Changing a nanobody against MoaD

The target is the bacterial molybdopterin synthase subunit MoaD: MATVIIPTPLRKFTNNTAKLEVKAENIQQTVDELTLNFPDLKKHLLDEKGQIRSFVNIFVGNDDIRDLQQEQTSVKTDTVISIVPAIAGGYA

The starting nanobody, numbered sequentially along its chain, is: QVQLQESGGGLVQPGGSLRLSCTASESNVNFWYMGWYRQISGKERELVARIYLDIDRTDYSDSVKGRFTITRDNTKNTVYLQMNSLKRGDTAVYYCNALYVTDEGSENIWGQGTQVTVSS

The two are predicted to dock like this:
């Protein structure tokens, strides 16, 4: 089971749960599992095209998935996945 | 609808200090972040400082690092920008900015701006 850390602003949509365990093997499956179990998360994580919103970043450990394999980035049992706001360089 | 109100702008001499504050109109808001942008006359609005209210992180533009400090109060609906060692190049309109979570998604909001003028 990998661990997903839910950012504080979204915890009202996960029953106030800060850390969730997932069985996913990559980031796409992680997002799919989260939004299946917590449908209200979908509109906060994904845009209308089903892509991760521009103000949301996902990290595997300390690495941004945009610098890895994006949604195909591997997830293993000891993986810590963080959902965070996009860093300030997110040129508005 | 959440609104942002800036205060603390004004006229100051080079080397002086000012403290800007920005207060959100509601106290139960789930902010992703709050921060400050500025618009120097004739230029596009640029990031100055941002505080991420969940992950205990602050970001600064290179032009203000070591001189400006963003902080928040314990209520988490107000942020401050302490501006030290001000230079004439810091003259701008300073805008508060926030991104917050609603039941429908997330909203990016801006204050009306406060003028900071560094002049002798």
């Amino acid at each position: 089971m990998a661990t997903v850390i839910i950012p504080t602003p979204l915890r009202k949509f996960t029953n106030n749960t800060a850390k969730l365990e997932v069985k996913a093997e990559n980031i796409q499956q992680t997002v799919d599992e989260l939004t299946l179990n917590f449908p209200d998360l979908k509109k906060h994580l994904l845009d209308e095209k089903g892509q991760i919103r521009s103000f949301v970043n996902i990290f595997v450990g300390n690495d941004d998935i945009r610098d890895l394999q994006q949604e195909q980035t591997s997830v293993k049992t000891d993986t810590v996945i963080s959902i965070v706001p996009a860093i300030a360089g997110g040129y508005a | 609808q959440v609104q942002l109100q800036e205060s603390g702008g004004g006229l100051v001499q080079p080397g002086g200090s000012l403290r800007l504050s920005c207060t959100a109109s509601e106290s139960n808001v789930n902010f992703w972040y709050m921060g400050w942008y500025r618009q120097i006359s004739g230029k596009e609005r640029e990031l100055v400082a941002r505080i991420y209210l969940d992950i205990d992180r602050t970001d600064y533009s290179d032009s203000v690092k070591g001189r400006f400090t963003i902080t928040r109060d314990n209520t988490k609906n107000t942020v401050y920008l302490q501006m030290n060692s001000l230079k004439r190049g810091d003259t701008a309109v300073y805008y508060c900015n926030a991104l917050y979570v609603t039941d429908e998604g997330s909203e990016n909001i801006w204050g009306q701006g406060t003028q900071v003028t560094v002049s002798s």

Every structure here is computed, and each verdict on binding comes from those models, not from measurement.

Briefly, what does Asp59Phe do to predicted binding? It improves it greatly. The starting nanobody has no reliable modelled placement, whereas the mutant docks with this CDR2 ring against the target's Ala88. A nonpolar face probably suits that small hydrophobic residue better than a charge does. The mutant becomes the working design.

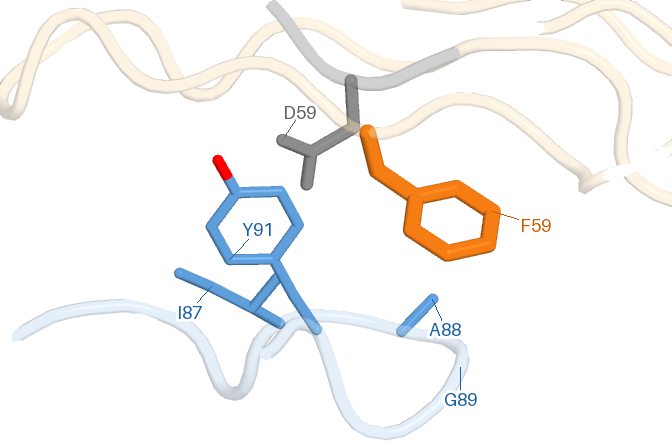
Asp59Phe is shown near the target's Ile87, Ala88, Gly89 and Tyr91, with the old side chain gray, the new one orange and target residues blue. The close-ups each come from a single predicted structure, whose polar contacts are dashed; the text follows the consensus of the predictions, so the two can differ.

Does Asp54Gln bring about stronger predicted binding than the working design's? No, binding weakens sharply. In CDR2, Asp54 touches the target's Pro7 and Thr8 and hydrogen-bonds to Thr8's side chain and backbone. With glutamine, no dependable complex emerges. The longer, flexible side chain may fit poorly here, though the cause is uncertain. Asp54 stays.

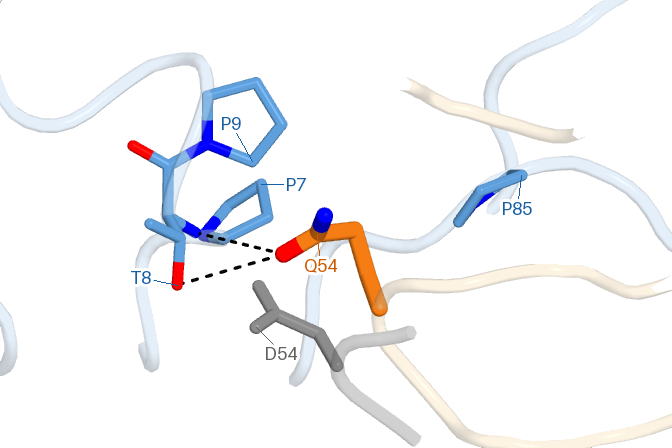
Asp54Gln is shown with the target's Pro7, Thr8, Pro9 and Pro85.

Is Tyr52Val expected to increase affinity? No, it should stay about level. Tyr52, in CDR2, lies against the target's Pro85 and Ile87 and hydrogen-bonds to the Ala88 backbone. Valine keeps only Pro85, but the binder's Tyr33 and Phe59 pick up Pro85 and Ile87 respectively, perhaps compensating. The change is not kept.

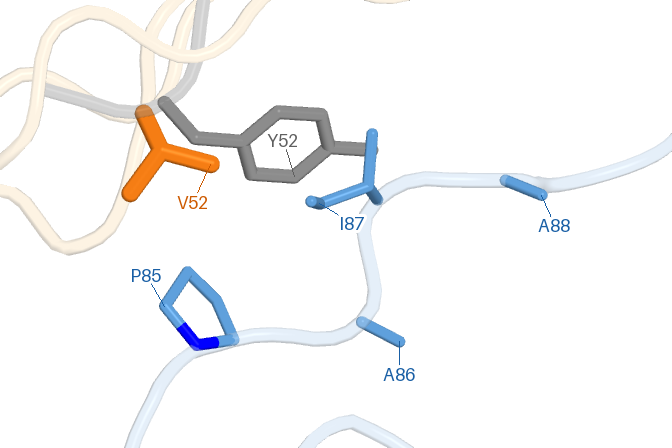
Tyr52Val is shown with the target's Pro85, Ala86, Ile87 and Ala88.

Does Val101Leu sacrifice predicted binding strength? No, strength improves. This CDR3 valine touches the target's Pro9, Leu10 and Phe13, with a backbone hydrogen bond to Lys12. Leucine keeps only Pro9 but reaches His44. Meanwhile the binder's Asn30 and Trp32 gain hydrogen bonds to the target's backbone at Pro9 and Phe55 respectively, although CDR2 loses some contact with Ile87. The longer side chain may seat the binder better overall. Leu101 joins the working design.

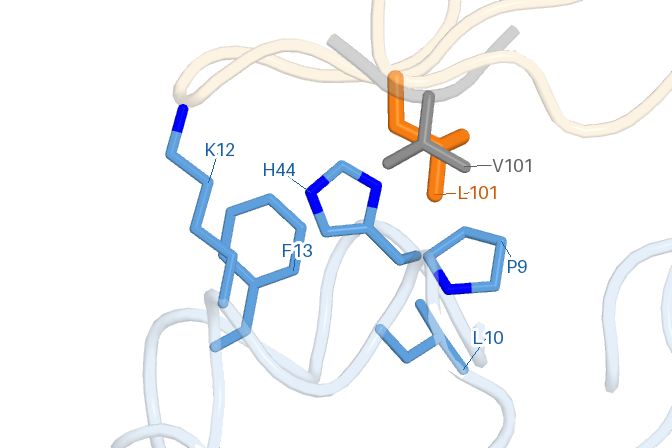
Val101Leu is shown with the target's Pro9, Leu10, Lys12, Phe13 and His44.

Is Gly105Tyr a neutral change for predicted binding? No, it is severely detrimental. Gly105, in CDR3, only grazes the target's Lys43 and His44, and the mutant cannot be placed with confidence. There may be no room for a ring, or the loop may need glycine's backbone freedom. Gly105 stays.

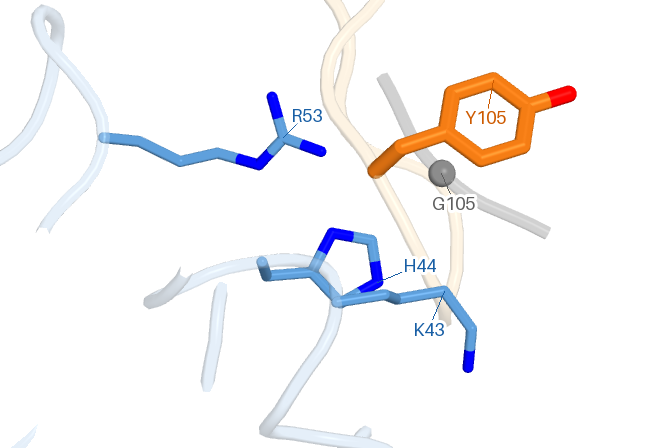
Gly105Tyr, overlaid on the earlier design's pose, is shown with the target's Lys43, His44 and Arg53.

Does predicted binding get worse or better with Ser106Pro? Much better, most likely. This CDR3 serine touches only the target's Phe55. Proline adds His44 and Arg53, and the binder's Trp32 gains contact with the target's Val84. The ring plausibly fills space among these side chains while stiffening the loop. Pro106 is carried forward.

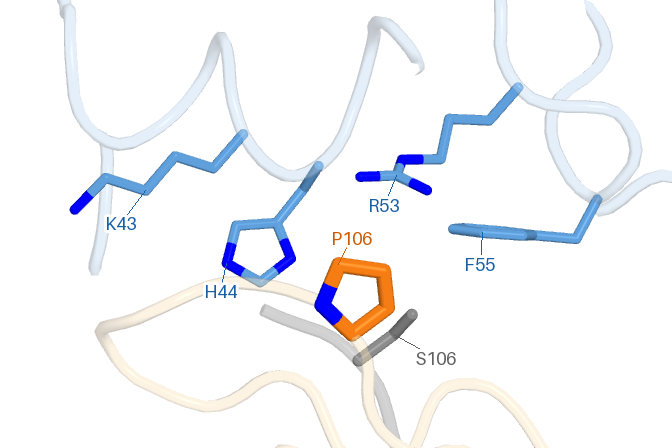
Ser106Pro is shown with the target's Lys43, His44, Arg53 and Phe55.

What about Leu99Tyr and predicted binding? It impairs it badly. Leu99, in CDR3, rests against the target's Phe55, and with tyrosine the model finds no convincing arrangement. A longer, rigid ring with a polar tip probably fits this hydrophobic contact poorly. Leu99 stays.

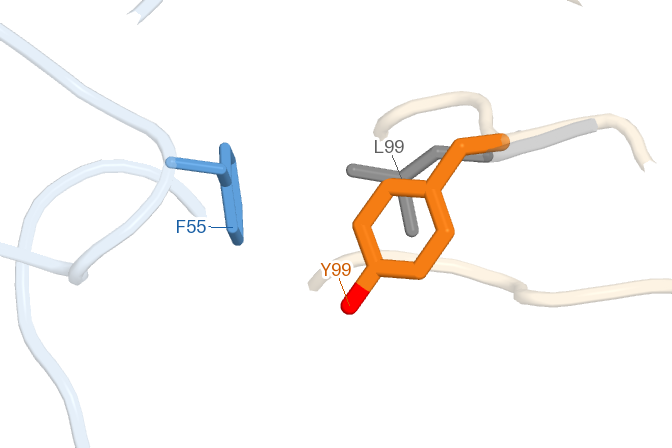
Leu99Tyr, overlaid on the earlier design's pose, is shown with the target's Phe55.

Does Tyr52Val, made in the current working design, bring about stronger predicted binding? No, it weakens greatly. Tyr52 now hydrogen-bonds to the target's backbone at both Ala86 and Ala88, besides touching Pro85 and Ile87. Valine again keeps only Pro85. Neighbors partly fill in, but the binder's Trp32 and Asp54 lose hydrogen bonds to the target's Phe55 and Thr8 respectively. The interface seems to have grown more dependent on tyrosine, so a change tolerated earlier is now costly. Tyr52 stays.

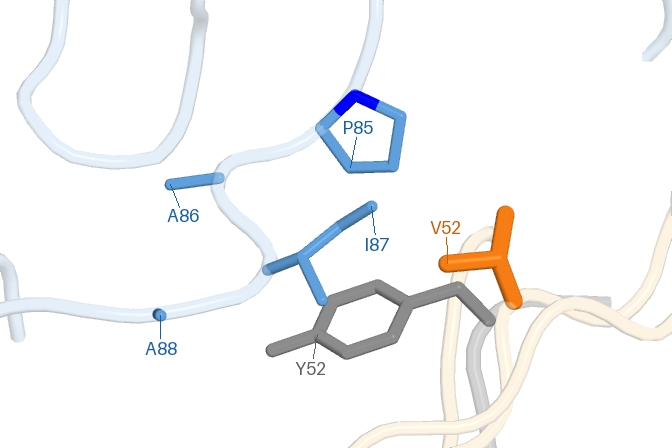
Tyr52Val is shown with the target's Pro85, Ala86, Ile87 and Ala88.

Is Trp32Phe expected to increase affinity? No, a large decrease is expected. Trp32, in CDR1, spans the target's Pro7, Pro9, Leu10, Phe55, Val56, Val84 and Pro85 and hydrogen-bonds to the Phe55 backbone. Phenylalanine, smaller and lacking a hydrogen-bond donor, loses Phe55, Val56 and Val84. The binder shifts, and its Tyr52 gives up contacts with Pro85, Ile87 and Ala88. New contacts, including a salt bridge from its Asp54 to the target's Arg11, apparently cannot compensate. Trp32 stays.

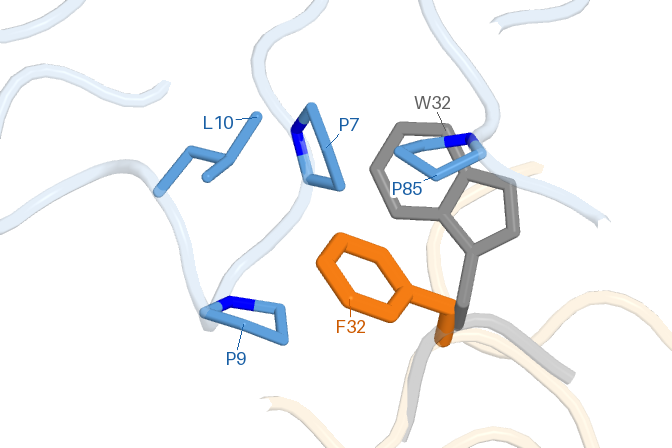
Trp32Phe is shown with the target's Pro7, Pro9, Leu10 and Pro85, the old binder overlaid on the new pose.

Does Pro106Thr sacrifice predicted binding strength? Yes, a great deal. Threonine in this CDR3 position keeps the target's Phe55 but loses His44 and Arg53, and the binder's Trp32 lets go of the target's Val84. This mirrors serine, suggesting that proline's ring is what matters. Pro106 stays.

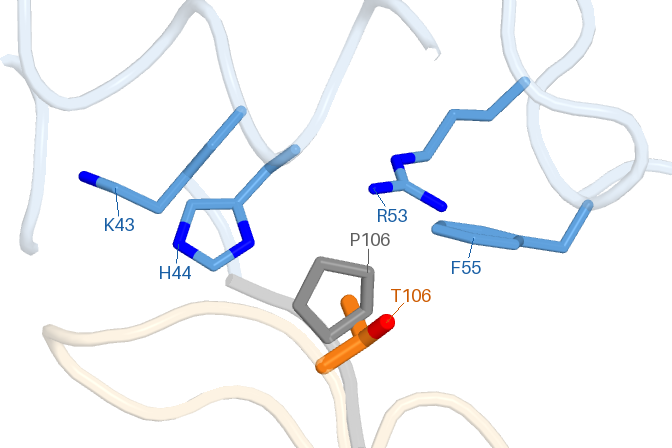
Pro106Thr is shown with the target's Lys43, His44, Arg53 and Phe55.

Is Phe59Trp neutral as far as predicted binding goes? Yes, essentially. In CDR2, Phe59 now touches the target's Ala88 and Gly89. Tryptophan trades Gly89 for Ile87 and adds a hydrogen bond to the Ala88 backbone. Either aromatic ring seems to cover this loop adequately, and Phe59 stays.

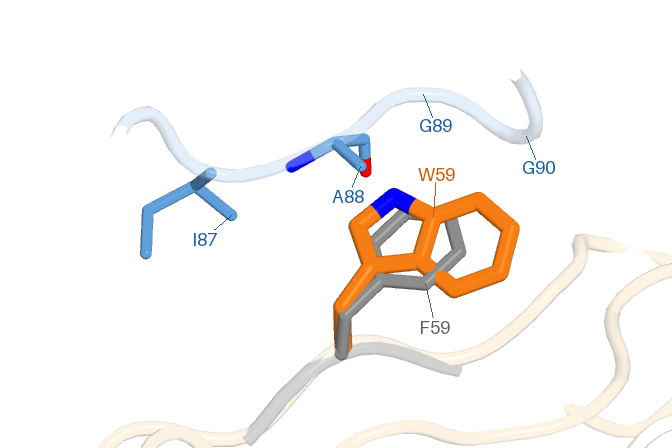
Phe59Trp is shown with the target's Ile87, Ala88, Gly89 and Gly90.

Does predicted binding get worse or better with Asn30Gly? Most likely neither. Both residues at this CDR1 position merely brush the target's Pro9 and Lys12, so the side chain probably contributes little. Lys12 exchanges a salt bridge with the binder's Asp103 for a backbone hydrogen bond with its Leu101. Asn30 stays.

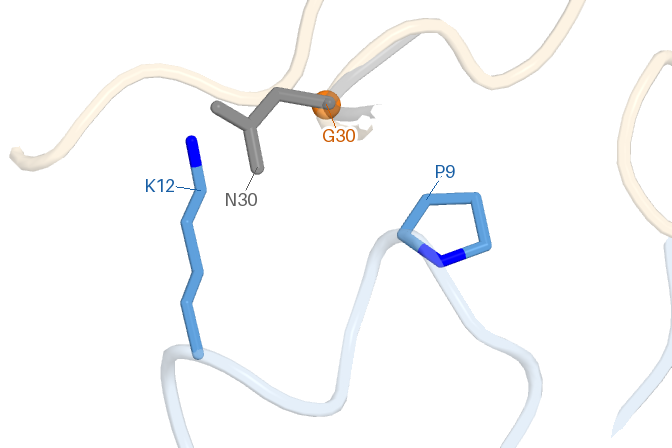
Asn30Gly is shown with the target's Pro9 and Lys12.

In brief, how does Asp54Tyr affect predicted binding? It has little effect. Tyrosine gives up this CDR2 aspartate's hydrogen bonds to the target's Thr8, but keeps contact with Pro7, Thr8 and Pro9 and adds Pro85. The binder's Leu47 also reaches the target's Ala88, and its Arg50 bonds to the Gly89 backbone. These gains may offset the loss. Asp54 stays.

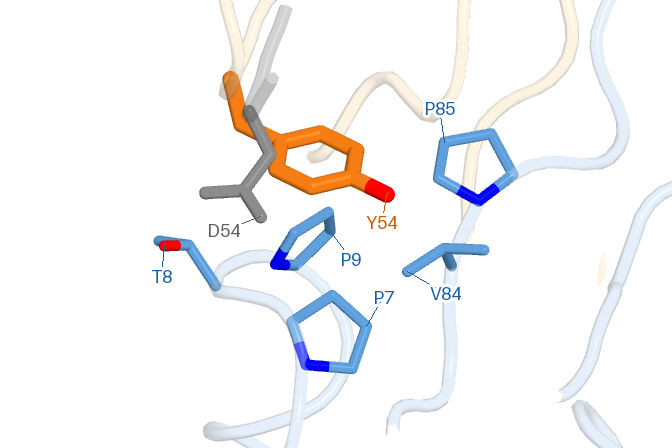
Asp54Tyr is shown with the target's Pro7, Thr8, Pro9, Val84 and Pro85.

Does Trp32Asn bring about stronger predicted binding? No, it becomes far weaker, and no trustworthy complex is modelled. Asparagine can donate a hydrogen bond, but is presumably too small and polar to replace this CDR1 tryptophan across the target's hydrophobic patch, from Pro9 and Leu10 to Phe55 and Val84. Trp32 stays.

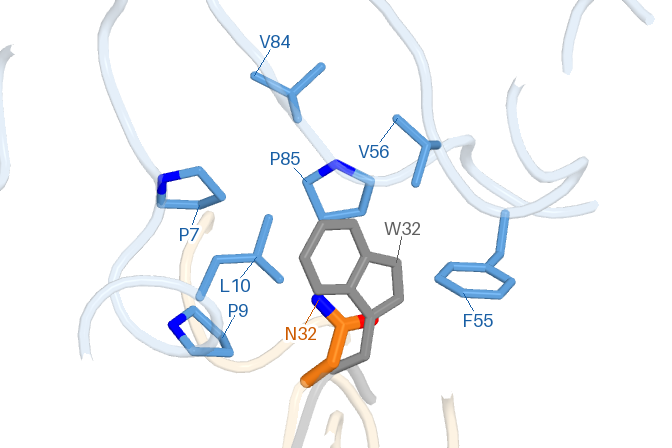
Trp32Asn, overlaid on the earlier design's pose, is shown with the target's Pro7, Pro9, Leu10, Phe55, Val56, Val84 and Pro85.

Is Asp54Thr expected to increase affinity? No, little change is expected. Threonine touches the target's Thr8 and Pro9 but loses Pro7 and the hydrogen bonds, while the binder's Leu47 and Arg50 gain the same contacts as with tyrosine. Neither charge nor those bonds seem essential here. Glutamine was tried in an earlier, perhaps more fragile design, and the contacts do not explain its failure. Asp54 stays.

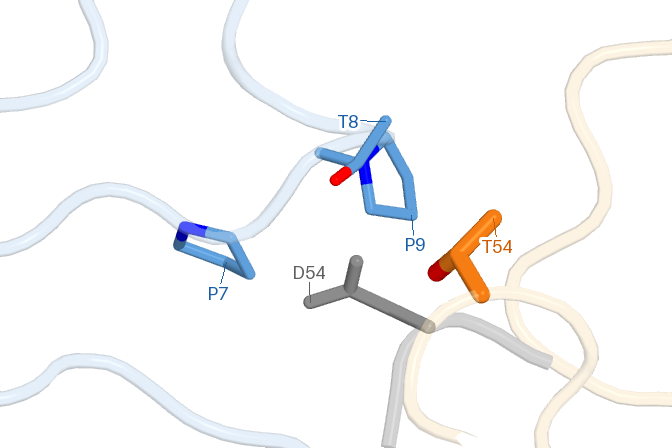
Asp54Thr is shown with the target's Pro7, Thr8 and Pro9.

Does Leu101Phe sacrifice predicted binding strength? No, strength is preserved. Leu101, in CDR3, now touches the target's Pro9, Phe13 and His44. Phenylalanine adds Leu10, Phe55 and a backbone hydrogen bond to Lys12, but the binder's Asp103 loses its salt bridge to that lysine. The effects may cancel, and Leu101 stays.

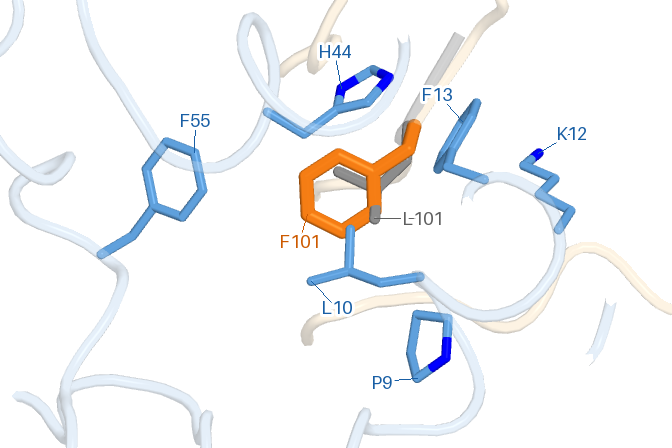
Leu101Phe is shown with the target's Pro9, Leu10, Lys12, Phe13, His44 and Phe55.

The best design overall carries Asp59Phe, Val101Leu and Ser106Pro, has a confidently modelled interface, and is predicted to bind far better than the starting nanobody: QVQLQESGGGLVQPGGSLRLSCTASESNVNFWYMGWYRQISGKERELVARIYLDIDRTFYSDSVKGRFTITRDNTKNTVYLQMNSLKRGDTAVYYCNALYLTDEGPENIWGQGTQVTVSS

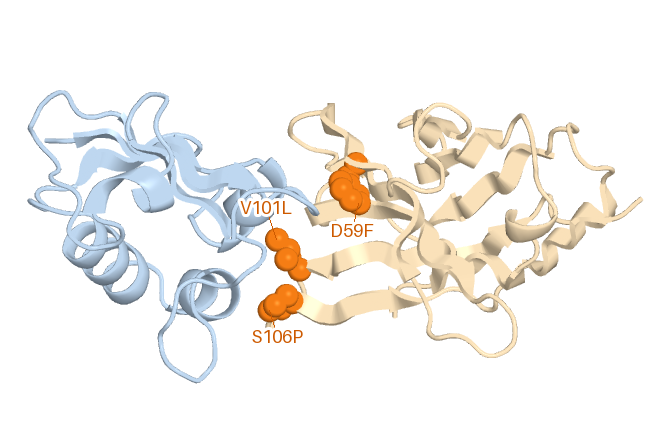
The final complex is shown with the target pale blue, the binder pale orange and the side chains that differ from the start as orange spheres.

For this target, the predictions favor tryptophan at binder position 32, covering the hydrophobic patch and bonding to the target's Phe55 backbone. Along the target's stretch from Pro85 to Gly89, they favor the binder's Tyr52, with its hydrogen bonds to that backbone, and phenylalanine or tryptophan at 59. In CDR3 they favor leucine at 99, leucine or phenylalanine at 101, glycine at 105 and proline at 106, gathered around the target's Pro9, His44 and Phe55. The binder's Asp103 and Glu104 form modelled salt bridges to the target's Lys12 and Lys43 respectively, though neither was varied.

Binder position 30 tolerates glycine, and 54 accepts aspartate, threonine or tyrosine in the improved design. The predictions argue against shrinking Trp32, shrinking Tyr52 once the interface has tightened, putting tyrosine at 99 or 105, using serine or threonine at 106, and placing aspartate at 59 or, at least in the early design, glutamine at 54.